# Nanobody substitutions against an IS200/IS605 family transposase

A phenylalanine on a β-strand, with a tyrosine on one side and two alanines on the other, marks the site considered here on a bacterial IS200/IS605 family transposase. Other strands contribute histidines and a valine, and nearby loops carry arginines.

Target sequence: MEYQRDEHRVHLIVYHLVWTPKRRKAVLTGAIGLDCRALIEAKCTEKGWDVIELAVQPDHIHLFVRVWPNVSAADVVKECKGVTSHDLRVKYPSLRRLPSLWTRSYFAATAGNVSSETVKRYIEAQKGI

Starting nanobody sequence: QVQLVETGGGLVQPGGSLRLSCTASGFTIDDALMNWVRQAPGKGLEWLSGILVLIGLIYYADSVKGRFTISRDNAKNTLYLQMNSLQPDDTAVYFCAKFDGVVGDSLSSVDGVIWGQGTQVTVSS

None of these binders has been made or assayed, so all structures and binding effects are predictions. In each round, a script applies substitutions to the baseline, the best design up to that point. Numbering is sequential along each chain and follows no antibody scheme. All substitutions are in the binder's complementarity-determining regions (CDRs).

## 1. Y59T

Y59T, in CDR2, is predicted to be damaging. It exchanges a broad aromatic ring for a short, branched side chain. Neither version has a dependable placement on the target, so the loss cannot be traced to a contact. The baseline keeps Y59.

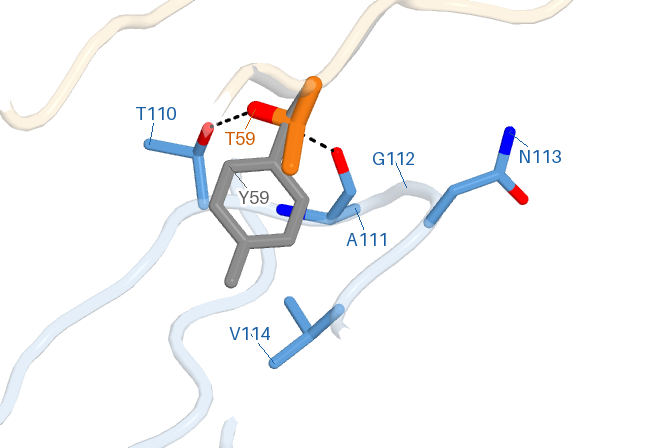
Y59T near target T110 to V114, with the old binder laid onto the new pose, the old side chain in gray, the new one in orange and target residues in blue. Dashes in these pictures mark polar contacts in a single prediction; only those that persist from model to model count as bonds in the text.

## 2. L54G

With L54G in CDR2, predicted affinity is essentially unchanged. Glycine removes the side chain and frees the backbone, but because both binding modes are uncertain, this tolerance says little about the position's role in a formed interface. The substitution is not adopted.

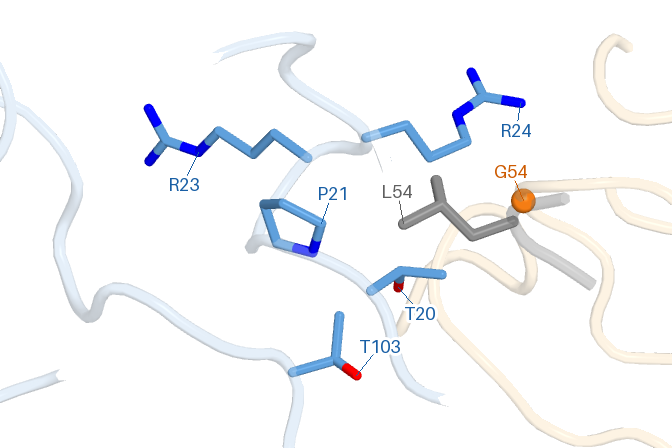
L54G beside target T20, P21, R23, R24 and T103.

## 3. L33F and V103I

The combination of L33F in CDR1 and V103I in CDR3 scores below the baseline and is dropped. Both substitutions enlarge a hydrophobic side chain. No reliable complex emerges, and this round cannot separate their effects.

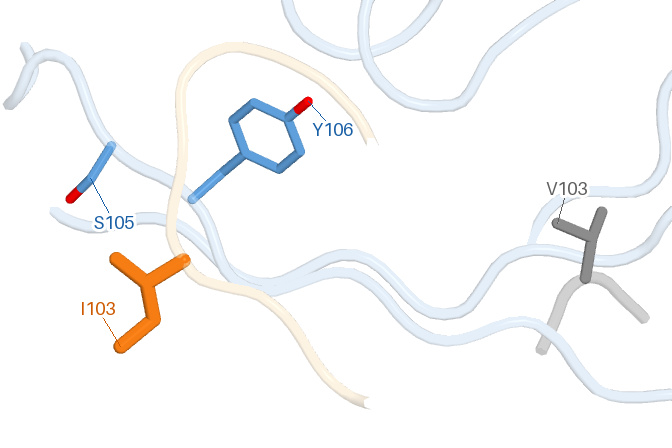
V103I near target S105 and Y106, with the old binder laid onto the new pose.

## 4. D31N and L54E

Predicted affinity decreases when D31N in CDR1 accompanies L54E in CDR2. The pair removes a negative charge from one loop and puts one in place of a leucine in the other. The modelled geometry is too uncertain to show which matters, and neither is kept.

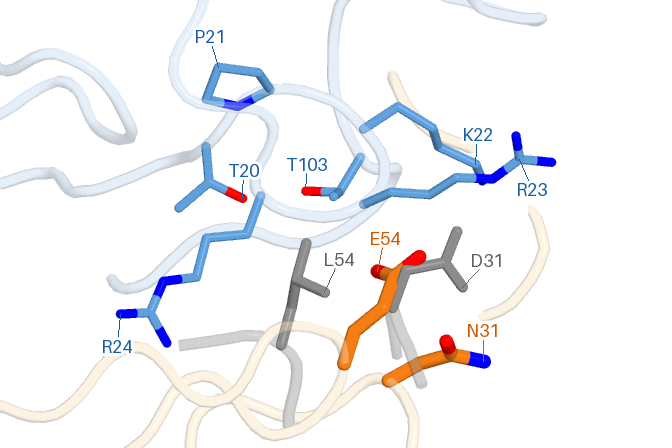
L54E and D31N with target T20 to R24 and T103.

## 5. D100Y

D100Y, in CDR3, is computed to be unfavorable. Either the lost charge or the added aromatic bulk could be responsible, but there are no trustworthy contacts to decide between them. The binder retains D100.

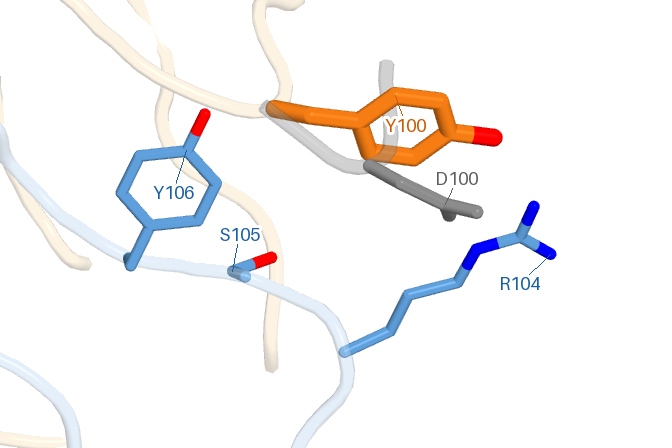
D100Y alongside target R104, S105 and Y106.

## 6. L33Q

The CDR1 substitution L33Q is predicted to be harmful and is set aside. Glutamine puts a polar amide where leucine offers only hydrocarbon. The position may prefer a nonpolar group, although the binder's orientation remains unresolved.

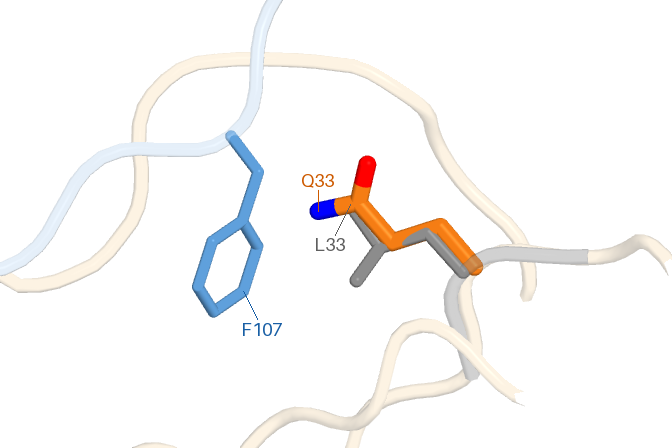
L33Q near target F107, with the old binder superposed on the new pose.

## 7. L33F

On its own, L33F also scores below the baseline, again without a credible docking arrangement. It could therefore account for the loss in round 3, leaving the effect of V103I unknown. Since a polar residue and a larger hydrophobic one both fall short, leucine may suit this CDR1 position in shape as well as polarity. L33 stays.

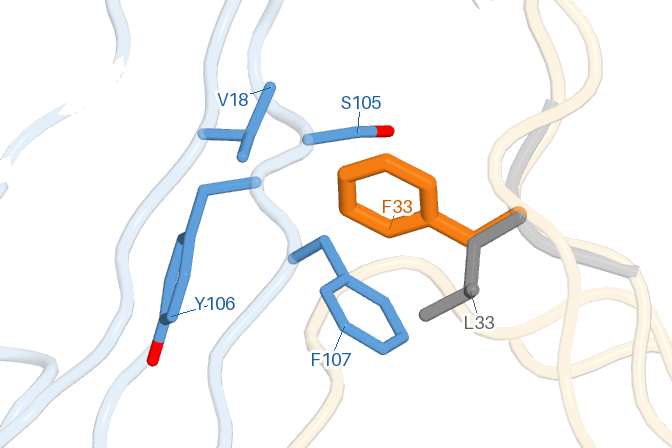
L33F near target V18 and S105 to F107, with the old binder superposed on the new pose.

## 8. I55Y

I55Y, in CDR2, decreases predicted affinity. A compact aliphatic side chain gives way to a longer ring with a hydroxyl, but neither complex is defined well enough to explain the cost. The starting design remains the baseline.

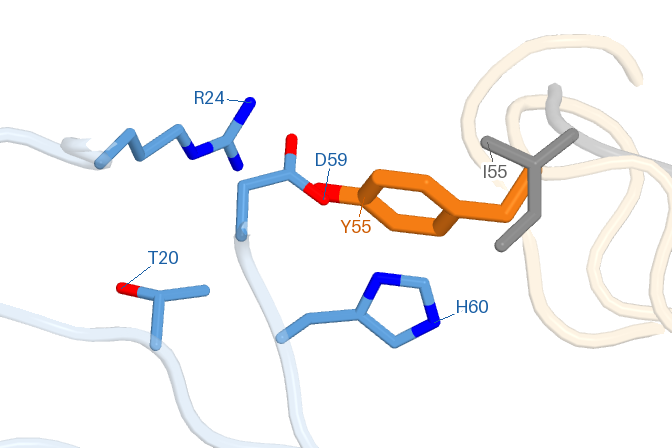
I55Y among target T20, R24, D59 and H60, with the old binder laid onto the new pose.

## 9. L57F

L57F, in CDR2, is predicted to be highly advantageous. The leucine version has no settled position on the target, whereas the phenylalanine version forms a well-defined complex. Binder F57 rests against target H16, V18, H62 and F107, the strand phenylalanine that marks the site.

These target residues all lie on strands and together present a surface rich in rings. A flat, rigid phenyl group plausibly covers that surface more fully than leucine can, anchoring CDR2. The variant becomes the baseline.

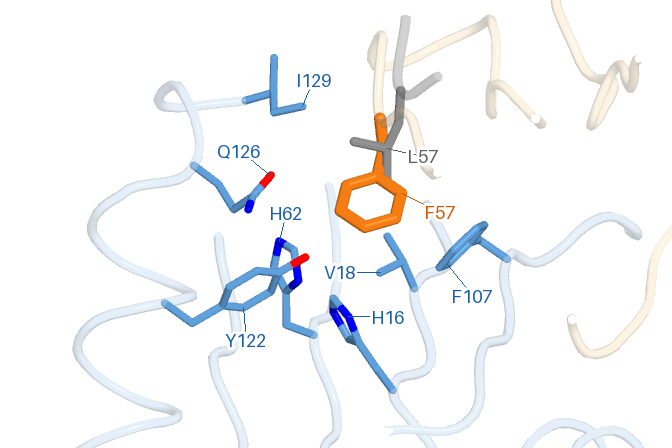
L57F with target H16, V18, H62, F107, Y122, Q126 and I129.

## 10. L54S and V102Y

Together, L54S in CDR2 and V102Y in CDR3 are computed to be unfavorable. Binder L54 lies against target R23 and R24, and its backbone hydrogen-bonds to R24. Serine preserves the R24 interactions and adds a hydrogen bond to target T20, but loses the packing with R23. At binder position 102, valine's contacts with target Y15 and A109 give way to a main-chain hydrogen bond between the tyrosine and target A108.

Other binder residues adjust. The L33 backbone gains a hydrogen bond to target S105. D100 comes against target R104 while losing its packing with S105 and Y106 and its bond to the Y106 backbone. The new interactions may not repay the lost ones, although neither substitution can be blamed alone. Both are discarded.

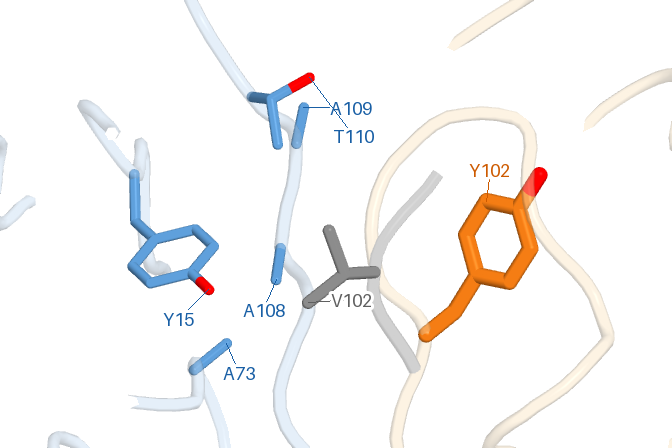
V102Y beside target Y15, A73 and A108 to T110.

## 11. F57N

Predicted affinity decreases sharply with F57N. The baseline's ring contacts target H16, V18, H62 and F107, whereas the asparagine variant can no longer be placed reliably. A small polar amide is probably a poor match for this patch, which supports an anchoring role for binder F57. Phenylalanine is retained.

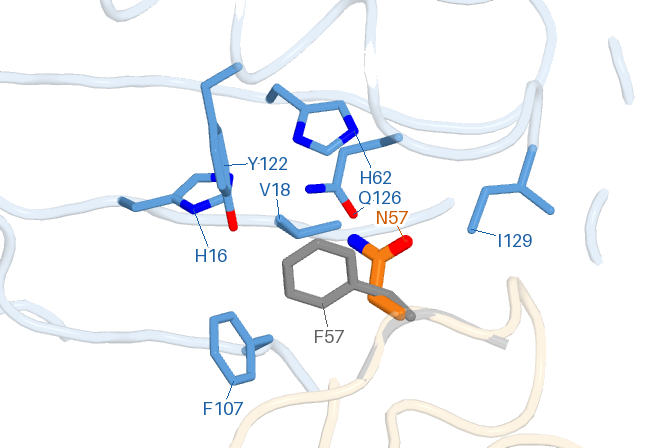
F57N near target H16, V18, H62 and F107, with the variant laid onto the earlier design's pose.

## 12. F57Y

F57Y scores below the baseline, though by less than F57N. Tyrosine still meets target H16, V18 and H62, but it loses F107 and instead touches Q126 on a target helix.

The ring appears sufficient to maintain a defined complex, while accommodating the hydroxyl may shift it away from target F107. Aromatic character alone thus does not reproduce phenylalanine's modelled fit, and the baseline is unchanged.

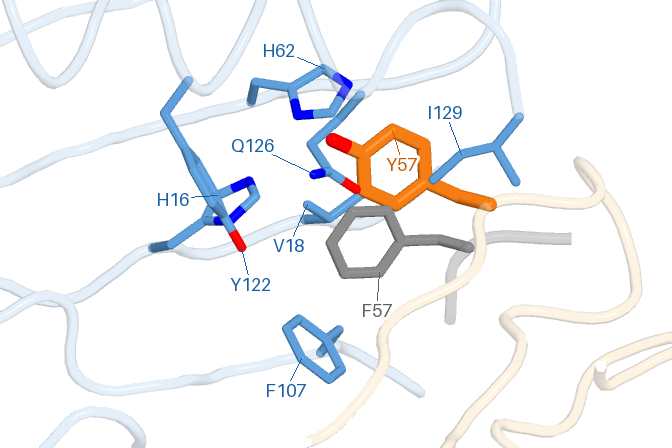
F57Y among target H16, V18, H62, F107 and Q126.

## 13. V102G and D105E

The CDR3 pair V102G and D105E is predicted to be helpful. Glycine gives up valine's packing with target Y15 and A109, and its backbone hydrogen-bonds to target Y106. Binder D105 has no persistent partner on the target, but E105 lies against A109 and hydrogen-bonds to both the backbone and side chain of T110.

Binder D100 also rearranges. It trades its earlier contacts with target S105 and Y106 for packing and a salt bridge with R104, plus a backbone-to-backbone bond with Y106. Glutamate's extra methylene probably supplies reach, while glycine may let the loop settle along the target strand. Their separate contributions are unknown, and both enter the baseline.

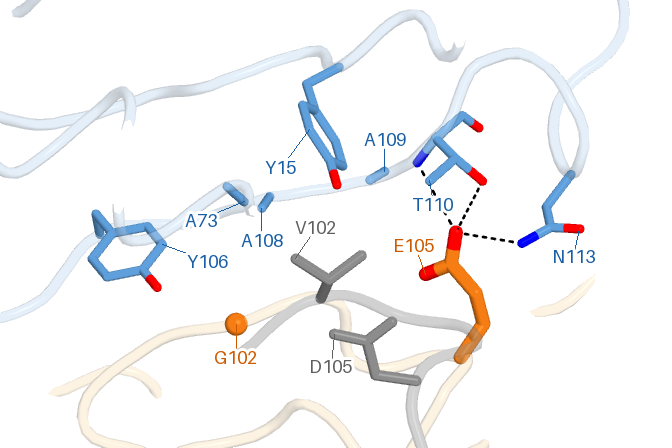
V102G and D105E with target Y15, Y106, A108, A109 and T110.

## 14. L54Y and F57T

Combining L54Y and F57T in CDR2 is predicted to be severely damaging. In the baseline, binder L54 contacts target T20, R23 and R24, and binder F57 covers target H16, V18, H62 and F107. The variant has no convincing binding mode.

Loss of the phenyl ring is a likely cause, given round 11, but the bulkier residue at position 54 may contribute as well. Neither substitution is carried forward.

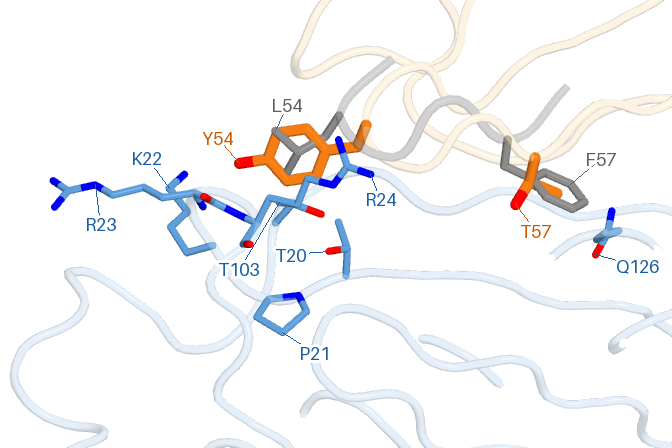
F57T and L54Y with target T20 to R24, T103 and Q126.

## 15. G104V

Predicted affinity increases with G104V in CDR3. Glycine only grazes target A108, whereas valine packs against target F107 and forms a main-chain hydrogen bond with the A108 backbone. Elsewhere, binder L52 loses contact with target Y106.

Valine's β-branched side chain favors an extended backbone, so it may help the loop pair with the target strand while adding nonpolar contact. The substitution is kept.

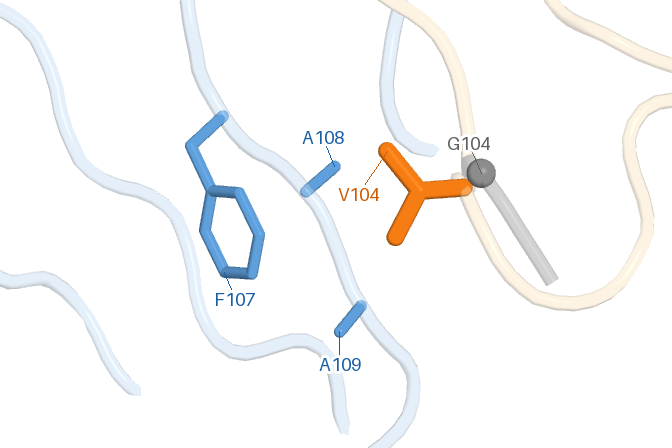
G104V beside target F107, A108 and A109.

## The best design and what the predictions favor

The best design carries L57F, V102G, G104V and D105E. It scores far above the start, and its interface is modelled with confidence.

Final nanobody sequence: QVQLVETGGGLVQPGGSLRLSCTASGFTIDDALMNWVRQAPGKGLEWLSGILVLIGFIYYADSVKGRFTISRDNAKNTLYLQMNSLQPDDTAVYFCAKFDGGVVESLSSVDGVIWGQGTQVTVSS

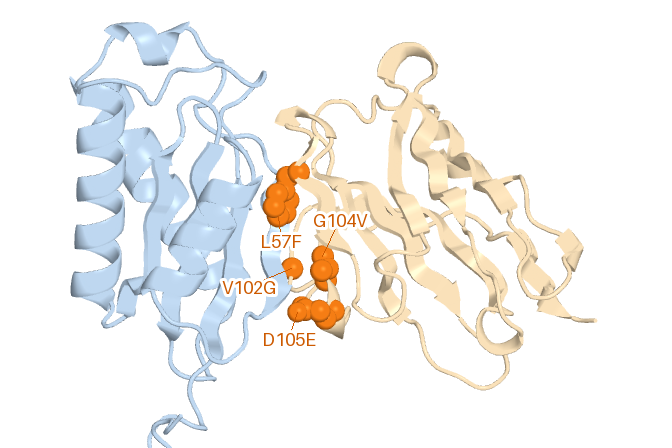
The final complex, with the target in pale blue, the binder in pale orange and side chains that differ from the start as orange spheres.

Above all, the predictions favor phenylalanine at binder position 57, where it meets target H16, V18, H62, F107 and, in the final complex, I129. Nonpolar and aromatic binder residues extend this contact: L33 against target F107, L52 against V18, and Y59 against F107 and A109. Toward the target's loops, binder L54 lies along R23 and R24, and binder I55 touches T20, R24 and H60. The need for leucine at position 54 is uncertain, since its only isolated replacement, glycine, is tolerated in a poorly defined complex.

In CDR3, the predictions favor a backbone that hydrogen-bonds along the target strand from Y106 to T110. The preferred binder combination has aspartate at 100 to pair with target R104, glycine at 102 together with a glutamate at 105 that reaches target T110, and valine at 104 against target F107. Binder V103 adds packing with target Y15 and A109.

The predictions argue most strongly against giving up the ring at binder position 57, where even tyrosine falls short of phenylalanine. On evidence from the starting design alone, they also disfavor glutamine or phenylalanine at 33, tyrosine at 55 or 100, and threonine at 59.